# Antibody Fv mutations at the interface with an anti-sigma factor antagonist

Target, an anti-sigma factor antagonist from Streptosporangiaceae: MDPSSCTHPLWMVCRVTGEVDIATAHALREHLLTALDQPGHRILLDLSAVTFMDASGLDVLVFVKRMAVRRGGALRLLAPPAAICRLLTASGLLGHFAMSHELEAPEQTELILPAT

Starting Fv, with heavy (H:) and light (L:) chains each numbered sequentially: VH: DVQLQESGPSLVKPSQTLSLTCSVTGDIESSYSWSWIRKFPGNRLEYMGYVFRDGGTGYNPSLKSRISITRDTSKNQYYLDLNSVTTEDTATYYCANGNLKYWGQGTLVTVSA VL: DIVLTQSPATLSVTPGNSVSLSCRASQSVGNLLHWYQQKSHESPRLLIKFARFRASGIPSRFSGSGSGTDFTLSINSVETEDFGMYFCQQYLGTIRTFGGGTKLEIK

Predicted complex (target, then binder):
């Protein structure tokens, strides 16, 4: 390993745009599992452009977090909209996810989910 | 790491059903879906379809409802059935995990009278 | 369907030289494009994900670039173990599709 590469990002920054529901959750899951295969196994998931999420979306977040933790990594949520925070609260999951305010972190991949 | 291995007949007659099994071992929990892909003579790859852990499926429209992908989670086995085969279905068949990172070694199936 | 067109179909190179392989999509796929290597008698191996990120264990001589419709796989200083087929693959559509492949062979 090259120590001089310590300036590379520790987190794979992924942005998701659109609605996360039963019709789109599998696309999100597969995208994040692919993104997780990076050194450190850390994903910063930008939810700022998500317009809807239901229980199928929460299942994806729980699954990906579990996979990240098993590999010694992490899943952190960036800028989840208030509706997603309410969904997490109602589901008893708010404390299970580390969150960040909007920070200057350029996305490294973007998934645009189809409208339903 | 996940290990996948295809098994089934190497020769199938036209009009019959091609049936293959994918056996999965290792870190199975790291994948949520399993896929079938085939490679034709001439090196063309075709994605055939997938099955999720919960049983949901999606299929390549080009296979026109001839395809069925099923699972037995108690055995960690995933099955491909392709009905009404012709010689054009001769190919090497692979199973893979959902993000196509882990692949089986492939099995050649010849459709011939 | 999203069609992926790879060029050239065959690329002959002397080991030690560098090459570039092209993949063009019939419509924009953003950065949802992956590259696979398949050597004779082996299964496909993921090389590059999301157009530019090397998969785990892939040597730094492999790199990817592009977005939208035009993508390039670059191999700096080709080694003898690099000869084989290279495929691009898209994730945007309902069904994943592969390009027709580029065969990298010894000159």
């Amino acid at each position: 390993m090259d120590p001089s590469s310590c300036t590379h990002p520790l987190w794979m920054v992924c942005r998701v745009t659109g609605e996360v529901d039963i019709a789109t959750a599998h696309a999100l899951r597969e995208h994040l599992l692919t993104a997780l295969d990076q050194p450190g196994h850390r994903i910063l998931l930008d939810l700022s452009a998500v317009t809807f999420m239901d229980a199928s979306g929460l299942d994806v977040l729980v699954f990906v977090k579990r996979m990240a933790v098993r590999r010694g990594g992490a899943l952190r949520l960036l800028a989840p909209p208030a509706a997603i925070c309410r969904l997490l609260t109602a589901s008893g999951l708010l404390g299970h996810f580390a969150m960040s305010h909007e920070l200057e972190a350029p996305e490294q991949t973007e998934l645009i989910l189809p409208a339903t | 790491d996940v290990q996948l291995q295809e098994s089934g007949p190497s020769l199938v007659k036209p009009s019959q059903t091609l049936s293959l099994t994918c056996s999965v071992t290792g870190d199975i929990e790291s994948s949520y879906s399993w896929s079938w892909i085939r490679k034709f003579p001439g090196n063309r790859l075709e994605y055939m379809g997938y099955v999720f852990r919960d049983g949901g499926t999606g299929y390549n429209p080009s296979l026109k409802s001839r395809i069925s992908i099923t699972r037995d989670t108690s055995k960690n086995q995933y099955y491909l059935d392709l009905n009404s085969v012709t010689t054009e279905d001769t190919a090497t068949y692979y199973c893979a995990n959902g993000n196509l990172k882990y692949w089986g070694q492939g099995t050649l199936v010849t459709v011939s009278a | 369907d999203i069609v992926l067109t790879q060029s050239p179909a065959t690329l002959s190179v002397t080991p030690g030289n560098s090459v570039s392989l092209s993949c063009r999509a019939s419509q924009s796929v953003g950065n949802l494009l992956h590259w696979y290597q398949q050597k004779s008698h082996e299964s496909p191996r993921l090389l590059i994900k999301f157009a530019r990120f090397r998969a785990s264990g892939i040597p730094s001589r492999f790199s990817g670039s592009g977005s939208g419709t035009d993508f390039t796989l670059s191999i700096n200083s080709v080694e003898t173990e690099d000869f084989g087929m290279y495929f691009c693959q898209q994730y945007l559509g309902t069904i994943r599709t592969f390009g027709g492949g580029t065969k990298l062979e010894i000159k």

All structures and changes in binding described here were predicted by computation, not measured.

## CDR-H1 and CDR-L2

The first design introduced H:S30W into the starting Fv, which served as the template. H:Ser30 had only grazed target Leu33, Met67 and Arg70. With this mutation present, the binder's hold on the target was predicted to loosen greatly. The variant could not be placed reliably, so its contacts were unknown. An indole may have been too bulky for the site.

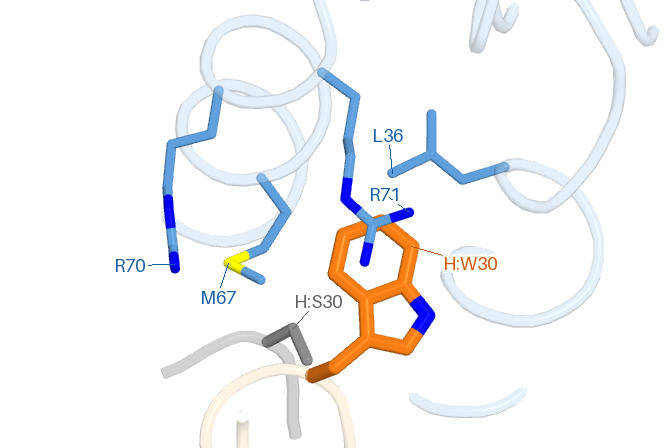
H:S30W near target Met67, Arg70 and Arg71, with the old side chain in gray, the new one in orange and target residues in blue. Dashes in these pictures mark polar contacts in a single prediction; the text goes by what most predictions agree on, which may be fewer bonds.

L:F53L replaced a CDR-L2 ring that rested against target Met12 and Gln108. After this mutation, the predicted affinity was much lower than the template's. L:Leu53 kept the contact with Met12 but not with Gln108, suggesting that a broad aromatic face spanned the two target residues better than a branched aliphatic group.

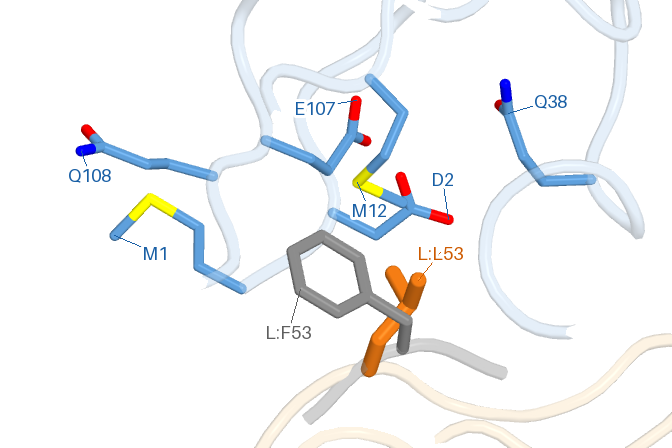
L:F53L with target Met12, Gln38 and Gln108.

H:Y32R exchanged a tyrosine that lay against target Arg29 and Phe63. What followed for binding was a severe predicted impairment, and no dependable binding geometry emerged. The mutation probably sacrificed ring packing while bringing a positive charge close to target Arg29.

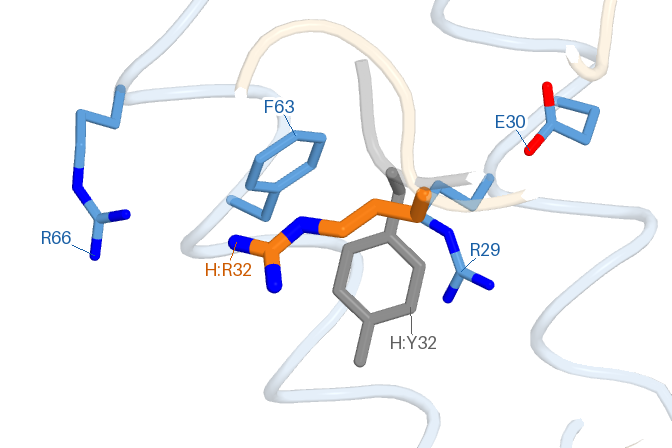
H:Y32R with target Arg29, Glu30, Phe63 and Arg66.

H:E29A shortened a glutamate in marginal contact with target Phe63, Met67 and Arg70. The variant's affinity was estimated to be far below the template's, and its placement was uncertain. Such faint contacts did not explain the loss, although the carboxylate may have complemented the positive charge around target Arg70.

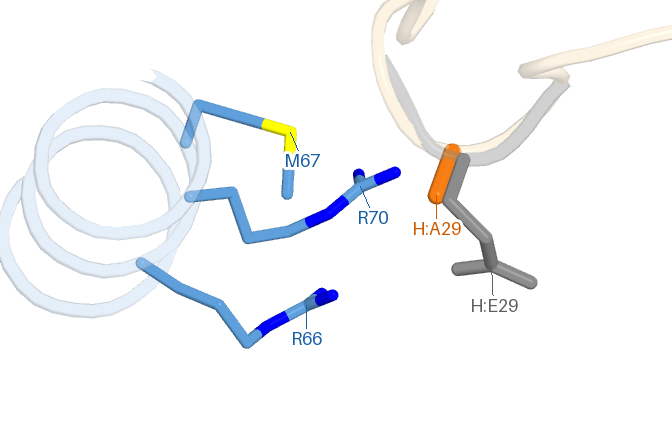
H:E29A, overlaid on the template's pose, with target Arg66, Met67 and Arg70.

## CDR-H3, CDR-L1 and the surrounding loops

H:N99A altered a CDR-H3 residue that made a backbone hydrogen bond with target Glu30 and leaned on target Thr34. The variant was predicted to bind far worse than the template. H:Ala99 scarcely reached either residue, and the framework residue L:Lys49 also lost its packing against target Thr34. A methyl group was probably too small to support this part of the interface.

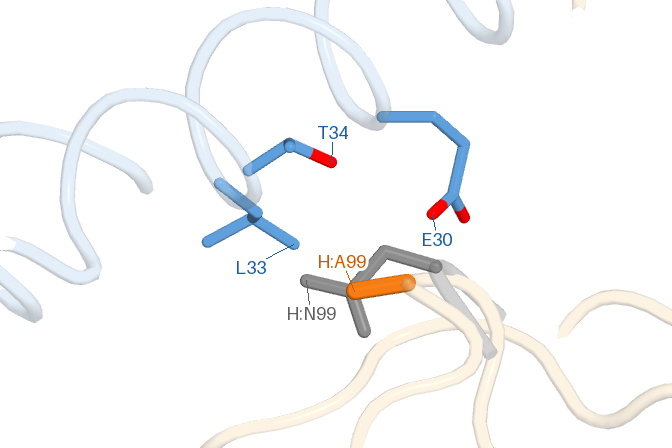
H:N99A with target Glu30, Leu33 and Thr34.

The next design combined H:E29S, at the glutamate near target Arg70, with L:L32Y. In CDR-L1, L:Leu32 had brushed target His31, Thr109, Glu110 and Leu111. In our computational screen, the pair was predicted to weaken binding sharply, and no trustworthy model of the complex resulted. Loss of the charge, crowding by the tyrosine, or both could have been responsible.

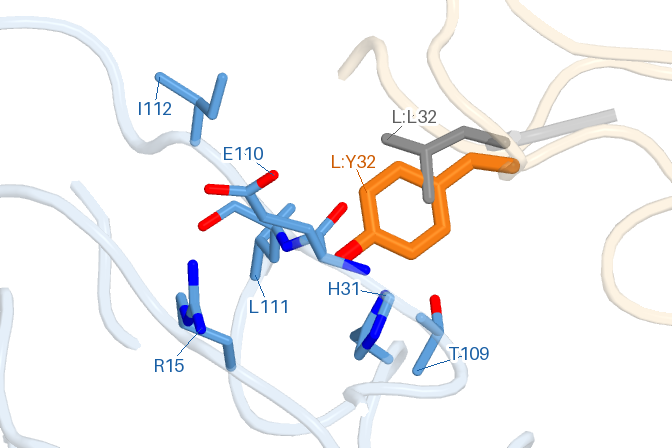
L:L32Y, overlaid on the template's pose, with target His31, Thr109, Glu110 and Leu111.

H:E29W changed the same glutamate and was paired with H:F52Y in CDR-H2, where H:Phe52 sat against target His26. With both mutations present, the binder's hold was expected to loosen. H:Trp29 only skimmed target Met67 and Arg70, while H:Tyr52 retained the packing on target His26. Neither larger side chain gained a contact, so there may have been nothing to offset the lost charge.

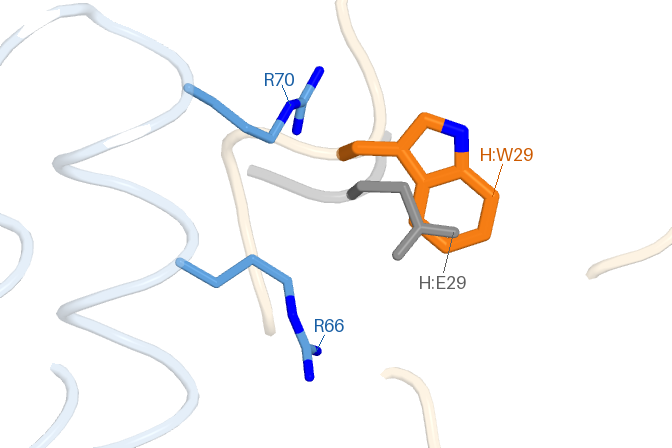
H:E29W with target Arg66 and Arg70.

H:S30K and L:L32I revisited two lightly engaged residues, the serine near target Met67 and Arg70 and the leucine near target His31 and Leu111. After these mutations, the computed affinity was much lower than the template's. The binding geometry was unresolved. Lysine may have been repelled by target Arg70, or the β-branched isoleucine may have fitted poorly.

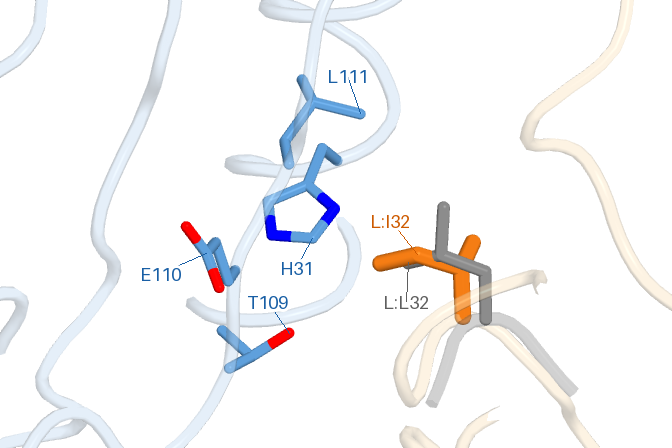
L:L32I with target His31, Thr109, Glu110 and Leu111.

The binder was next changed by H:N99T and L:G30R. H:Asn99 had engaged target Glu30 and Thr34, whereas L:Gly30 in CDR-L1 had no consistent partner. What followed was a predicted enhancement of binding, and this design became the template.

H:Thr99 packed against target Leu33, and L:Arg30 hydrogen-bonded to target Thr17 and lay along Pro114. L:Leu32 gained packing with target His31 and Pro114, L:Phe50 traded target Thr109 for Leu111, and L:Asn31 lost its hydrogen bond to the backbone of target Gln108. Threonine plausibly offered a nonpolar contact beyond the reach of alanine, while arginine extended the interface, but their contributions could not be separated.

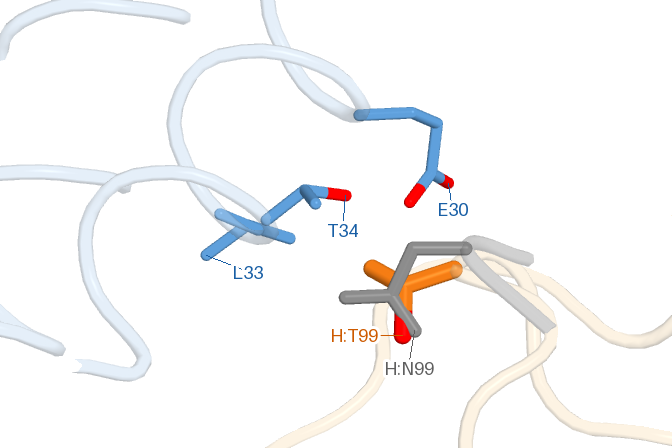
H:N99T with target Glu30, Leu33 and Thr34.

## Loops facing the target helix around Arg29 and Glu30

H:R53Y removed a CDR-H2 arginine that stood close to the like charge of target Arg66. The variant's affinity was estimated to be far lower than that of the new template, and it had no reliable placement. The template's contacts did not account for this result, which showed that removing an apparent repulsion need not help.

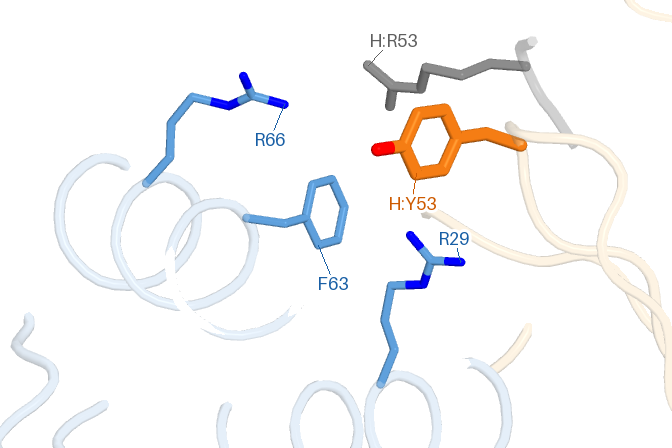
H:R53Y with target Arg29, Phe63 and Arg66.

H:Y32T and L:Y91T replaced two tyrosines. H:Tyr32 had rested on target Arg29 and Phe63, while L:Tyr91 in CDR-L3 covered target Ala27, Glu30 and His31 and made a backbone hydrogen bond with that histidine. The variant was predicted to bind much worse than the template.

H:Thr32 kept both packing partners and added hydrogen bonds to target Arg29 and Glu30. L:Thr91 retained only the backbone bond, and L:Arg30 lost its bond to target Thr17. The new polar contacts apparently could not make up for the lost aromatic surface, though neither mutation was tested alone.

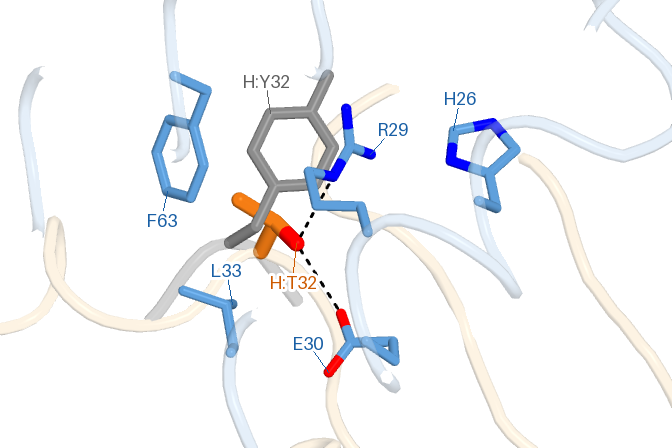
H:Y32T with target Arg29, Glu30 and Phe63.

H:S33N and L:R30W each altered a hydrogen-bonding residue. H:Ser33 in CDR-H1 had bonded to target Glu30, and L:Arg30 had bonded to target Thr17 while contacting Pro114. Our screen predicted that the pair would weaken binding greatly, and the complex could not be modelled with confidence. Asparagine may have been too long for the serine's site, or the rigid indole a poor substitute for a flexible cation.

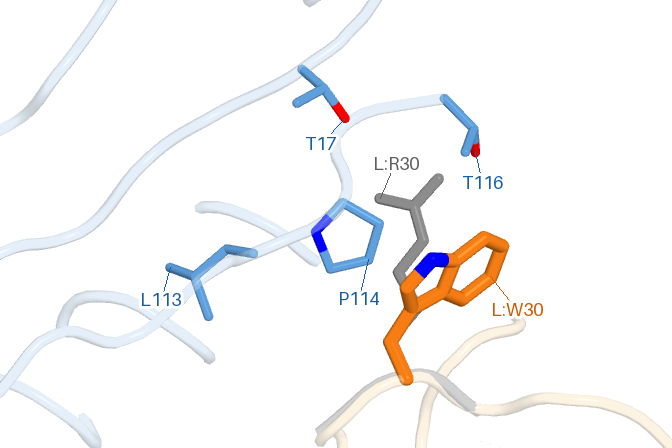
L:R30W, overlaid on the template's pose, with target Thr17, Leu113 and Pro114.

H:F52E put a carboxylate in place of the ring that lay against target His26. With this mutation present, the binder's hold was predicted to tighten, and the design was carried forward as the template. H:Glu52 still packed against target His26, now also hydrogen-bonded to it, and formed a salt bridge with target Arg29.

Elsewhere, H:Arg53 settled against target Phe63, H:Thr99 gained a backbone hydrogen bond with target Glu30, and L:Leu32 exchanged target Pro114 for Leu111. L:Arg30 lost its bond to target Thr17, and L:Tyr91 its packing with target Glu30. Glutamate probably suited this basic patch because it added a complementary charge that neither phenylalanine nor tyrosine could supply.

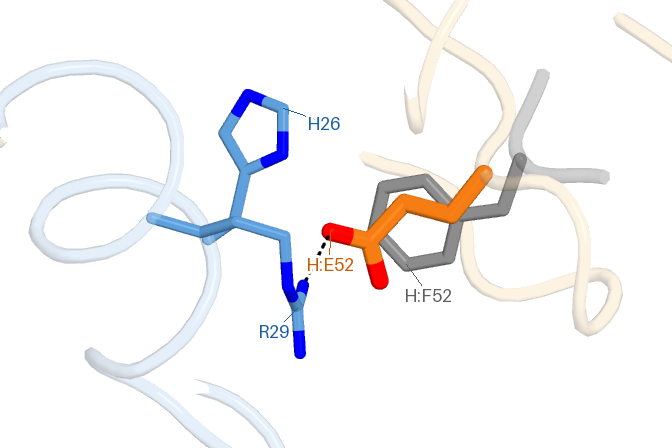
H:F52E with target His26 and Arg29.

H:G98R and H:T99H enlarged adjacent CDR-H3 residues. H:Gly98 had only just reached target Glu30, while H:Thr99 made a backbone bond with that glutamate and contacted target Leu33. After these mutations, the modelled affinity was far lower than the template's.

H:Arg98 packed against target Glu30 without forming a salt bridge, and H:His99 met target Thr34 in place of the threonine's partners. H:Glu29 gained a salt bridge with target Arg70, but H:Glu52 lost its hydrogen bond to target His26, and H:Arg53 and L:Leu32 lost their packing with target Phe63 and Leu111, respectively. The added bulk may have shifted the whole Fv on the helix.

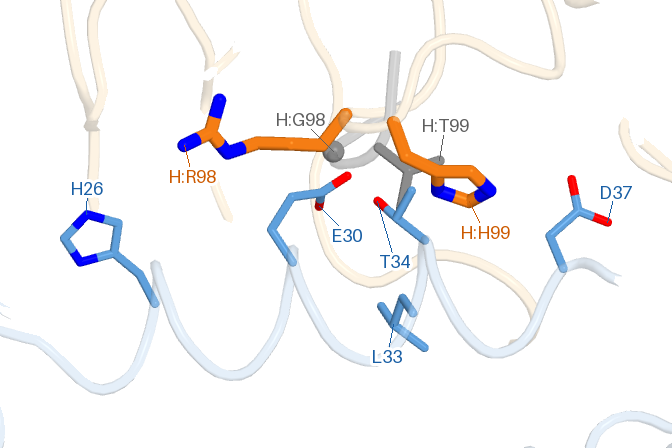
H:G98R and H:T99H with target Glu30, Leu33 and Thr34.

H:S33D changed the serine that hydrogen-bonded to target Glu30. What followed was a predicted impairment relative to the template. H:Asp33 bonded to target His26 instead, and H:Glu52 lost its own bond to that histidine. The new carboxylate also sat near target Glu30, so charge repulsion and competition for the histidine were both likely causes.

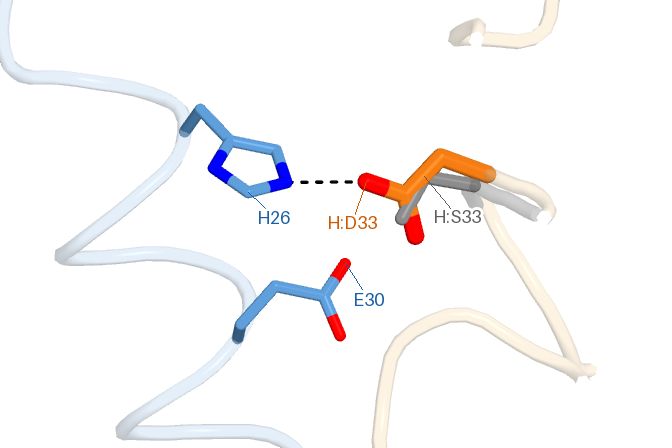
H:S33D with target His26 and Glu30.

## The interface as a whole

The best design carried H:F52E, H:N99T and L:G30R. It was predicted to bind far better than the starting Fv, and its interface was modelled with confidence.

Its sequence: VH: DVQLQESGPSLVKPSQTLSLTCSVTGDIESSYSWSWIRKFPGNRLEYMGYVERDGGTGYNPSLKSRISITRDTSKNQYYLDLNSVTTEDTATYYCANGTLKYWGQGTLVTVSA VL: DIVLTQSPATLSVTPGNSVSLSCRASQSVRNLLHWYQQKSHESPRLLIKFARFRASGIPSRFSGSGSGTDFTLSINSVETEDFGMYFCQQYLGTIRTFGGGTKLEIK

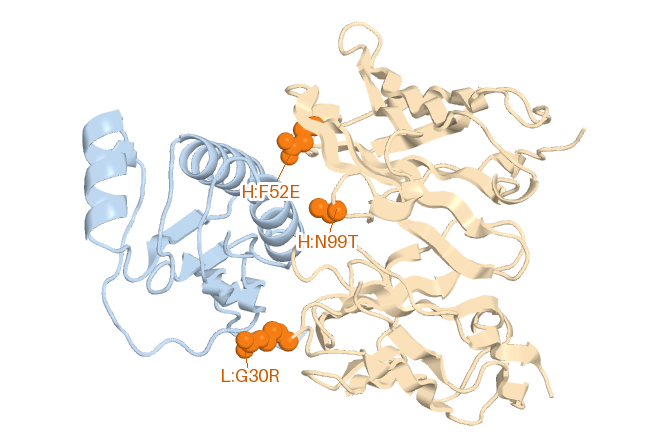
The final complex, with the target in pale blue, the binder in pale orange and the side chains that differ from the start as orange spheres.

Along the target helix, the predictions favored an acidic H:Glu52 facing target His26 and Arg29, and a small, neutral hydrogen-bond donor, H:Ser33, facing target Glu30. They also favored, as a pair, a compact H:Thr99 against target Leu33 and a long, cationic L:Arg30. That arginine's partners varied between models and were target Glu110 and Ile112 in the final one.

The favored interface kept its aromatic packing: H:Tyr32 on target Arg29 and Phe63, L:Phe53 on target Met12 and Gln108, and L:Tyr91 on target Ala27. It also retained contacts never tested by mutation, including salt bridges from H:Asp27 to target Arg70 and from H:Lys101 to target Asp37, and those of L:Lys49 and L:Phe50 around target Thr34.

The predictions argued against replacing H:Tyr32 or L:Phe53, removing the charge of H:Glu29 or H:Arg53, putting large residues in place of H:Ser30, or setting an acid beside target Glu30. In CDR-H3, they disfavored both trimming position 99 to alanine and enlarging positions 98 and 99 together.